# Side-chain changes in a nanobody against a HEAT repeat protein

The target was a HEAT repeat domain-containing protein from Methanomicrobiales.

Target sequence: MSYMDIENLSMDELLKLLRHREIEIRWRAARALGSCGGDAVNPLIARLYDDDQNVRMLSIWSLGRIGDKRAIGPISRALHDPDTMIQIASEGALSRLRRS

Starting nanobody, numbered sequentially along the chain: EVQLVESGGGLVEAGGSLRLSCVASGLRVEDYLMAWFRQVPGQEREFVSHITPITGRIYYADSVKGRFTISRDNAKNAMYLQMNELKPDDTAVYYCAALEFDFFGFNPDSPNNFWGQGTQVTVSS

Structure prediction before any mutation:
Amino acid sequence: MSYMDIENLSMDELLKLLRHREIEIRWRAARALGSCGGDAVNPLIARLYDDDQNVRMLSIWSLGRIGDKRAIGPISRALHDPDTMIQIASEGALSRLRRS
Amino acid sequence: EVQLVESGGGLVEAGGSLRLSCVASGLRVEDYLMAWFRQVPGQEREFVSHITPITGRIYYADSVKGRFTISRDNAKNAMYLQMNELKPDDTAVYYCAALEFDFFGFNPDSPNNFWGQGTQVTVSS
């Protein structure tokens, strides 16, 4: 995947890449999803329940970047996630959503 | 216009205490991750403590845990750092910061962050 432009992949392909073994690929996919606008919101909310903490964390960050207030309720529940990184990501995403 | 103004630095003997203040204008302290950093000339900036915007969770660097206490007063739009049991190794310029989250989480090098001018803390033996 070294030459592929991840930013041109479909939304479904980007969502699958959130669990890619390479951290650089995961971050690029999350950035691209954060630029997809409102169409990505419901698919990303669904990923807040993923068993993989990296998928949950990256979905929270993407939702915070999109800025759609539909994410406030779902992300508010993640403030109580036992993983400290999920808690911090939720804090950041909610502070952005509260200001948008 | 956003401004963060630190005060309370100075010269103190080892074992002593100082209280730093950071008063904000142009933003609300409860809307940002508010943090203290410190820097010794020629060294990288070091995280000291932060308080999160939504729930107010507090985190400390291991080097200051148990000796320093961060707090936030939303009504005064201020953040504080109570520094007890000061050591010569605590000598630094202390900066107040209002930090924005990004994909890498907390990134102090982001151009979207706000910083105070710094206040010098000097701890003598």

All structures and binding effects here were computed, not measured, and would need confirming by experiment.

## Mutant 1: G105N

G105N, in the binder's CDR3 loop, was predicted to disfavor binding relative to the starting design. G105 had no stable contact with the target, and the mutant could not be placed reliably. Glycine's small size or backbone freedom may have suited the loop. The starting sequence remained the working design.

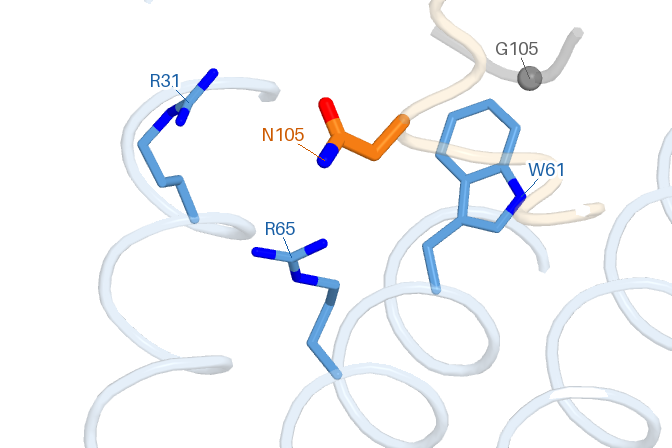
G105N overlaid on the earlier pose, with the old residue gray, the new one orange, and target R31, W61 and R65 blue. These views use one predicted model apiece and draw its polar contacts as dashes; some don't hold up in repeat predictions, and the text doesn't count them.

## Mutant 2: P53I, I54Q, G105K

For P53I, I54Q and G105K together, the computed result was a large loss in binding relative to the working design. In CDR2, P53 and I54 had rested against target E91 and S95, with I54 also reaching L79 and L94. No dependable complex emerged. Losing a rigid proline, making a hydrophobic contact polar or replacing the CDR3 glycine could each have contributed.

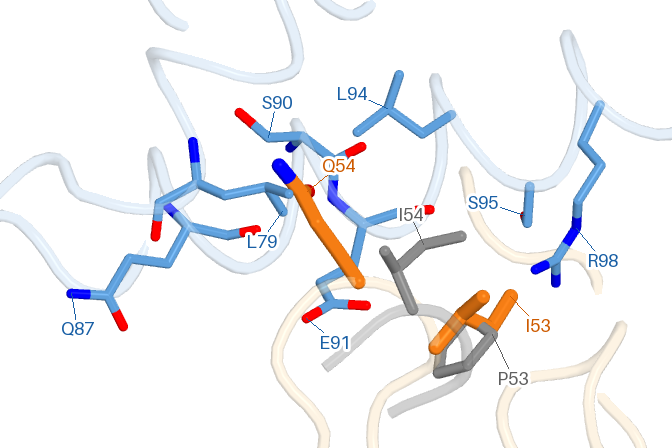
P53I and I54Q overlaid on the earlier pose, near target L79, E91, L94 and S95.

## Mutant 3: P53H, R57S, F101V, F104W

Carrying P53H, R57S, F101V and F104W, the binder was expected to bind far less readily. Its R57 had formed a salt bridge with target E91, while P53 had met E91 and S95, F101 had covered I88 and G92, and F104 had leaned on W27. Serine could not keep that salt bridge, but the new arrangement was uncertain and no single change could be blamed.

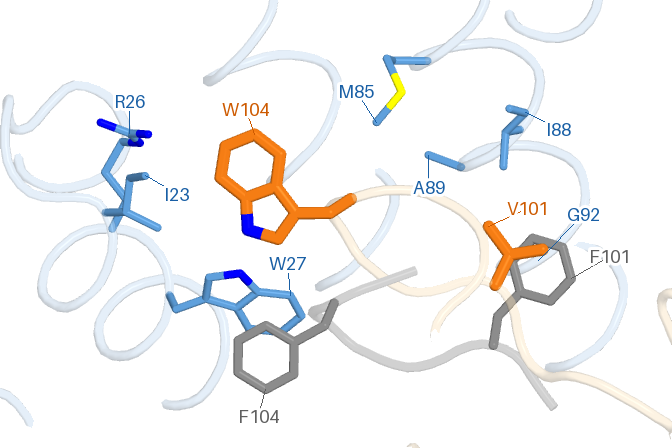
F101V and F104W with target W27, I88 and G92.

## Mutant 4: G105F

The binding prediction for G105F was a large loss. No trustworthy placement was found for this mutant. Since asparagine had also hurt at this position, the loop probably needed glycine's compactness or flexibility, even without a lasting target contact.

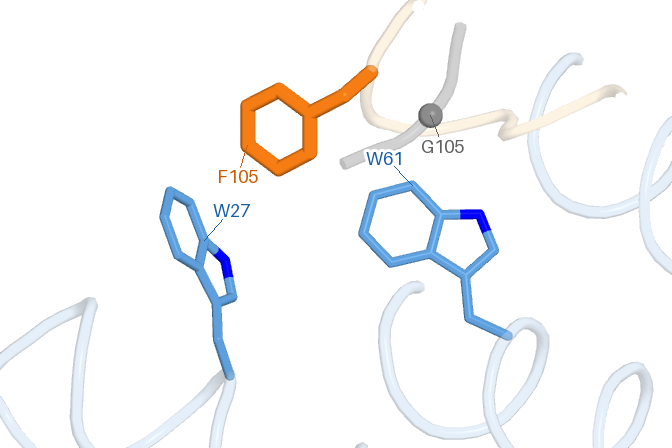
G105F overlaid on the earlier pose, beside target W27 and W61.

## Mutant 5: V29L, T52M, R57K, F103I

With V29L, T52M, R57K and F103I, the modelled binder held the target far more firmly. In CDR3, F103 had contacted only target W61, whereas I103 nestled among W27, L58 and W61. In CDR2, M52 gave up threonine's hydrogen bond to target E91 but lay against both E91 and I88. Binder K57 only grazed target Q87, losing arginine's hydrogen bond there and its salt bridge to E91. Position 29, in CDR1, made no persistent contact before or after.

Better hydrophobic packing plausibly outweighed the lost polar bonds. All four changes entered the working design.

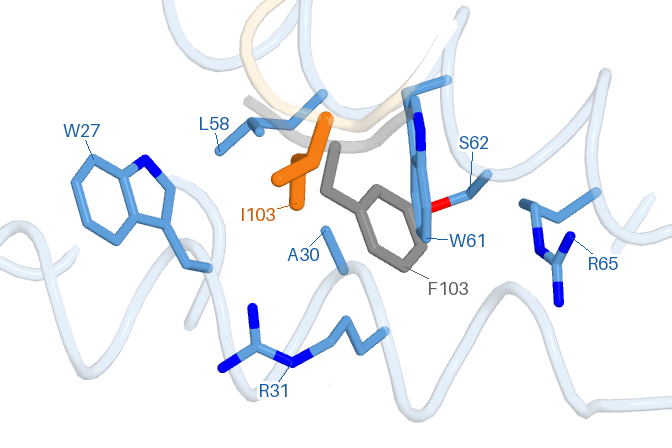
F103I among target W27, L58 and W61.

## Mutant 6: R28W, M52N, I54M, I103F

R28W, M52N, I54M and I103F, spread across the binding loops, were predicted to strongly disfavor binding. Binder R28 had sat near the like charge of target R98, but any relief from removing it was evidently outweighed. The mutant's position was unresolved. It may have disturbed the packing of binder M52 against target I88, I54 against L94, or I103 against W27, L58 and W61.

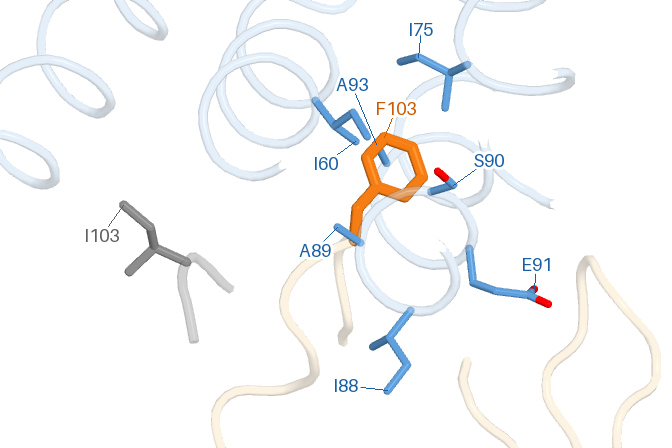
I103F overlaid on the earlier pose, with target I60, I88 and E91.

## Mutant 7: M52G, F101A, I103F, S110G

For M52G, F101A, I103F and S110G, computed binding fell far below that of the working design. Binder M52 had covered target I88 and E91, and F101 had touched W61, A89, G92 and A93, while binder S110 had no regular partner. The new contacts could not be established, but shortening two large hydrophobic side chains likely removed useful packing.

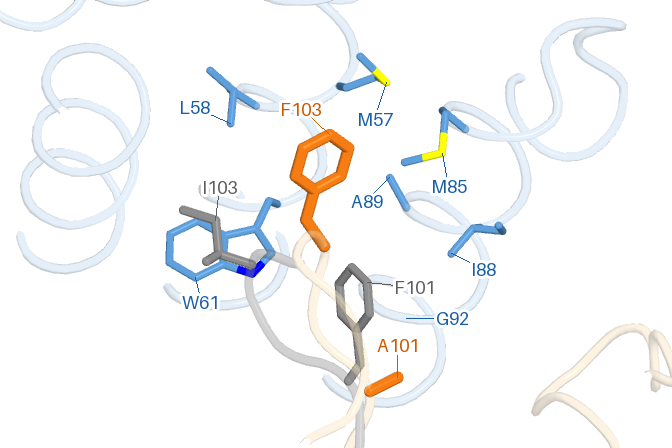
I103F and F101A near target L58, W61, A89 and G92.

## Mutant 8: L33A, K57R, I103W

Bearing L33A, K57R and I103W, the binder was expected to engage the target much less readily. Its L33, in CDR1, had made no stable contact, K57 had skimmed target Q87, and I103 had fitted among W27, L58 and W61. Tryptophan may have been too bulky there, although no reliable complex was available to show it.

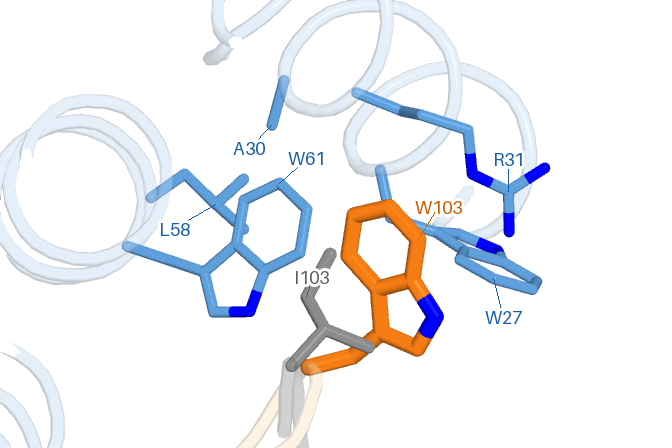
I103W with target W27, L58 and W61.

## Mutant 9: D31E, K57I, E100D, D102E

The binding prediction for D31E, K57I, E100D and D102E was a steep loss. Salt bridges had linked binder D31 to target R98, and E100 to R96 and R99. Binder K57 and D102 had only brushed target Q87 and W61, respectively. The acidic swaps kept their charge but altered their reach, which might have misaligned the bridges, though the mutant's geometry remained uncertain.

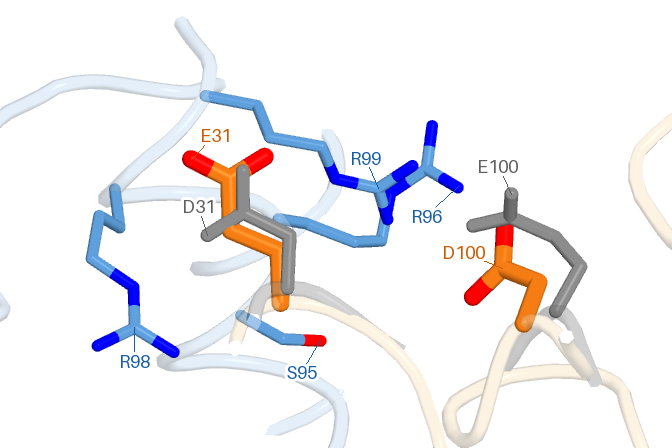
D31E and E100D overlaid on the earlier pose, near target R96, R98 and R99.

## Mutant 10: I103W

With I103W alone, the modelled binder held the target far less firmly. Tryptophan kept contact with target W27 and W61 but exchanged L58 for R31, and binder M52 lost touch with target I88. The large ring apparently sat differently from isoleucine and disturbed packing beyond its own loop.

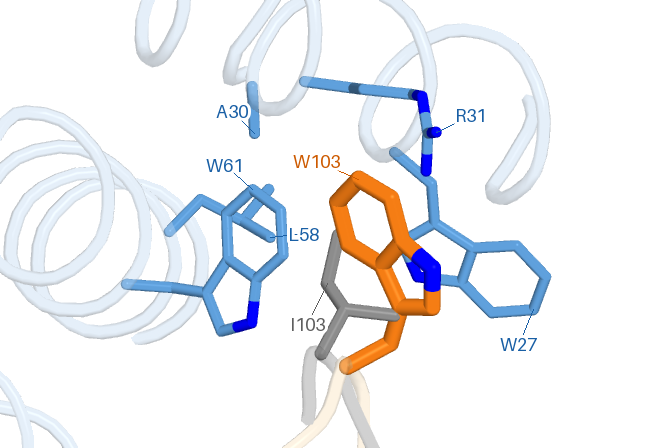
I103W beside target W27, R31, L58 and W61.

## Mutant 11: F106I

F106I, in CDR3, was predicted to favor binding. F106 had pressed against target I88 and G92, whereas I106 only grazed I88. Binder F101 traded target W61 and A89 for I88 and E91, and binder M52 lost its contact with I88. The smaller side chain may have let its neighbors settle more comfortably. F106I joined the working design.

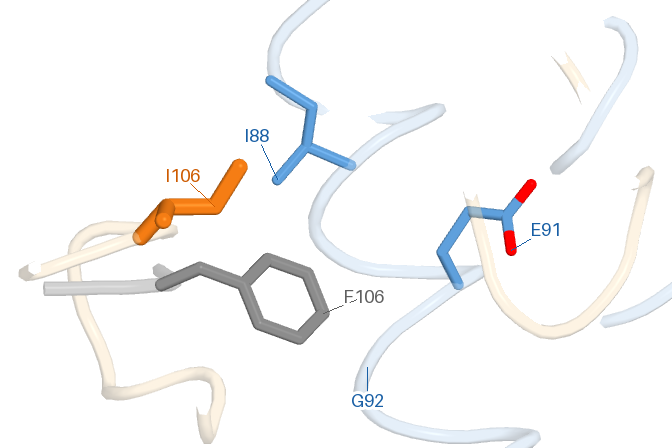
F106I with target I88, E91 and G92.

## Mutant 12: Y32I, K57R, I103W

For Y32I, K57R and I103W, the computed result was much weaker binding than the updated working design. In CDR1, Y32 had lain against target R99 and formed a hydrogen bond that an isoleucine side chain could not supply. The mutant had no convincing placement, and I103W, already costly alone, was a likely contributor.

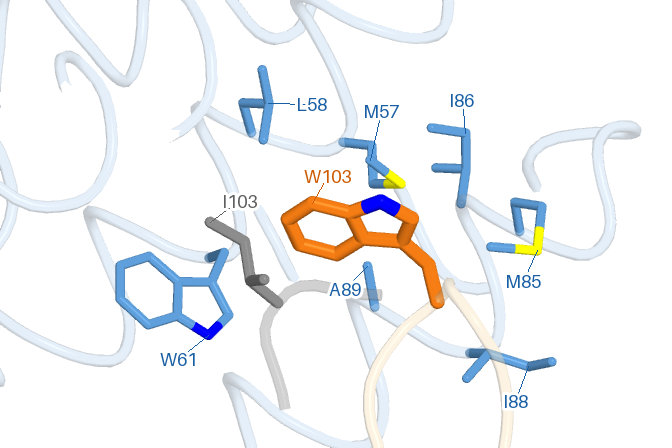
I103W overlaid on the earlier pose, near target L58, W61 and I88.

## Mutant 13: I103W

Given only I103W, now alongside I106, the binder was expected to bind far less readily. Where I103 had reached target W27, L58 and W61, tryptophan met just W61. The smaller residue at binder position 106 evidently did not help accommodate it.

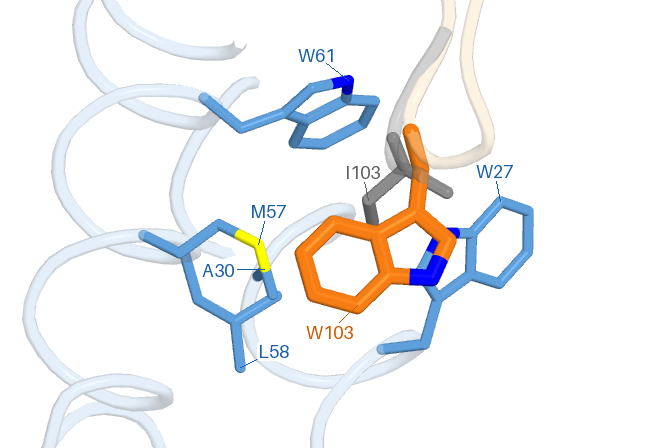
I103W with target W27, M57, L58 and W61.

## Mutant 14: Y32I, M52T, I103W

The binding prediction for Y32I, M52T and I103W was a large loss. Binder I32 lost tyrosine's hydrogen bond and only skimmed target S95 and R99. T52 hydrogen-bonded to target E91 in place of methionine's packing, and W103 contacted W27, A30, L58 and W61.

Elsewhere, binder D31 gained backbone hydrogen bonds to target S95 and R99, K57 gained a hydrogen bond to Q87, and P53 parted from S95. The added bonds apparently could not offset a poorer fit.

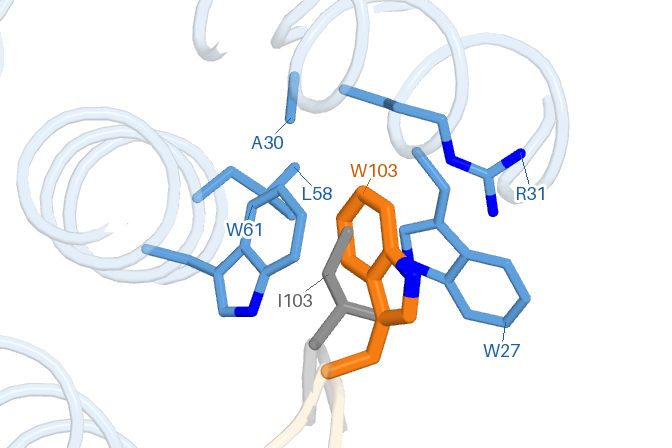
I103W among target W27, A30, L58 and W61.

## Mutant 15: M52T, K57R, I103W

With M52T, K57R and I103W, the modelled binder held the target much less firmly. The first two changes restored the starting CDR2 residues, which had once bonded to target E91, but the structure was too uncertain to tell whether those bonds returned. The reversions did not rescue a design carrying W103.

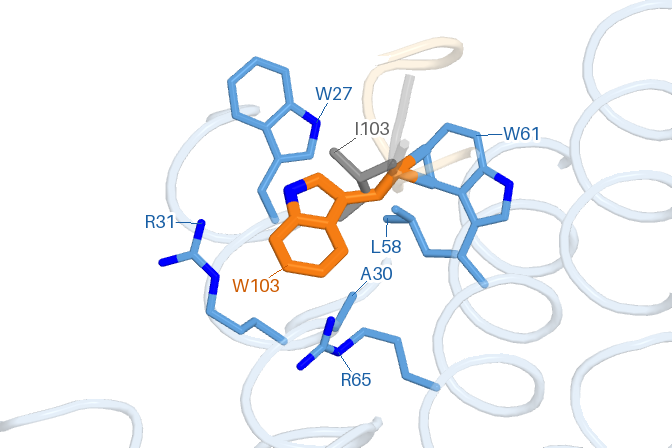
I103W near target W27, L58, W61 and R65.

## Mutant 16: T55H

T55H, in CDR2, was predicted to strongly disfavor binding. T55 had nestled against target L79 and E91, hydrogen-bonding to E91 through both backbone and side chain. The mutant could not be positioned with confidence. Histidine's larger ring probably could not reproduce the close fit of threonine and its hydroxyl.

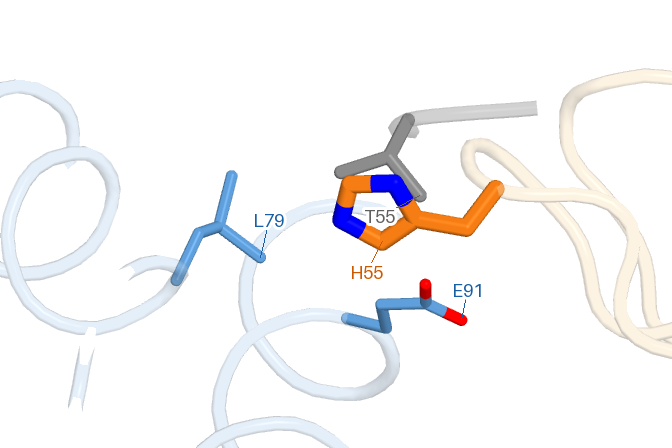
T55H beside target L79 and E91.

## Mutant 17: I103F

For I103F, the computed result was a loss in binding relative to the working design. Phenylalanine kept target W27, L58 and W61 and added A30, so the contacts alone did not explain the drop. Together with the tryptophan mutants, it suggested that this patch suited a branched aliphatic side chain better than a flat ring.

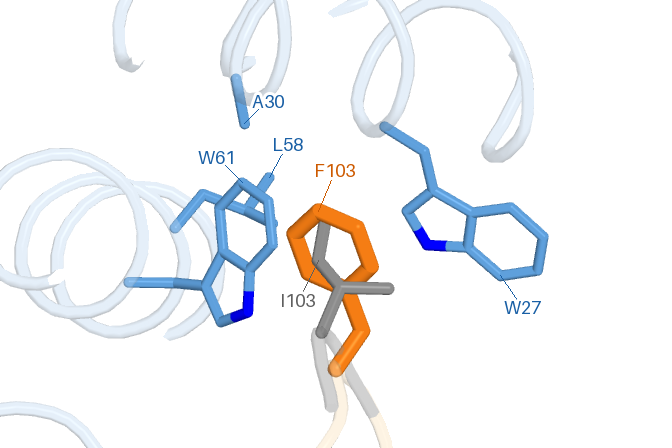
I103F among target W27, A30, L58 and W61.

## Mutant 18: Y32E, F101I, F104D

Carrying Y32E, F101I and F104D, the binder was expected to bind more readily. E32 replaced tyrosine's hydrogen bond and packing at target R99 with a salt bridge, while binder E100 lost its own bridge to R99. I101 kept target I88, E91 and G92 and added a backbone hydrogen bond to R96, and D104 stayed against W27.

Binder D31 also gained a backbone hydrogen bond to target S95, D102 hydrogen-bonded to W61, and M52 regained I88. Extra negative charge plausibly suited this arginine-rich surface, although no change was tested alone. All three were kept.

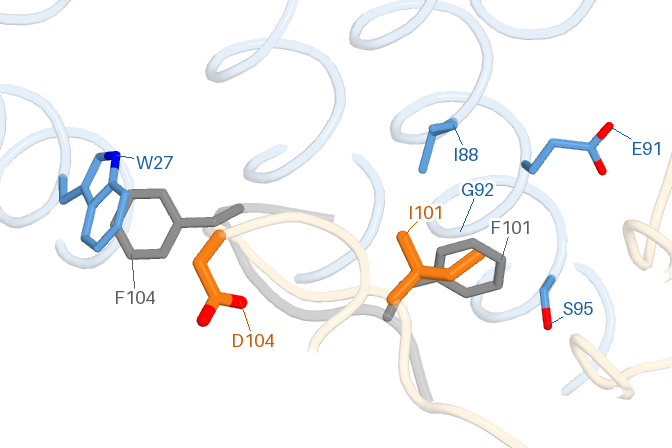
F101I and F104D with target W27, I88, E91 and G92.

## The final design and what the target favored

Mutant 18 was the best design overall, with far better predicted binding than the start. It carried V29L, Y32E, T52M, R57K, F101I, F103I, F104D and F106I.

Final sequence: EVQLVESGGGLVEAGGSLRLSCVASGLRLEDELMAWFRQVPGQEREFVSHIMPITGKIYYADSVKGRFTISRDNAKNAMYLQMNELKPDDTAVYYCAALEIDIDGINPDSPNNFWGQGTQVTVSS

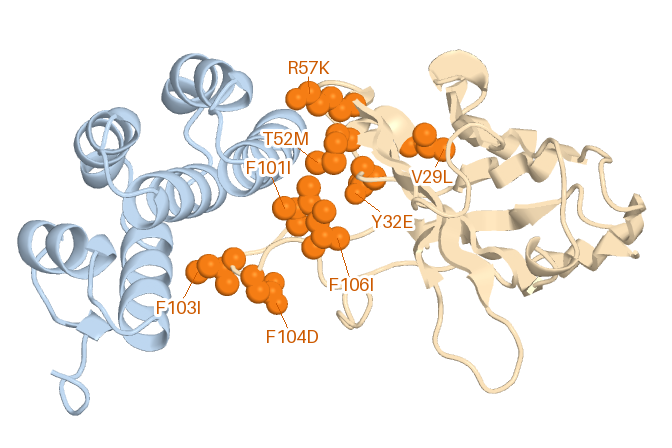
The final complex, with the target pale blue, the binder pale orange and side chains differing from the start as orange spheres.

The predictions favored aliphatic side chains against the target's hydrophobic helical surface: binder I103 against target W27, L58 and W61, and binder M52, I101 and I106 around target I88. Single changes supported isoleucine at 103 and 106, while M52 and I101 arrived only in combinations.

Around target E91, the preferred designs kept binder P53, I54 and the small, hydrogen-bonding T55. Acidic residues faced the target's arginines, with binder D31 paired to R98, E32 to R99 and D102 to R96.

The predictions argued most directly against aromatic rings at binder position 103, histidine at 55 and replacing G105. Combinations that cut 52 and 101 down to glycine and alanine, or altered the lengths of the acidic side chains, also fared poorly.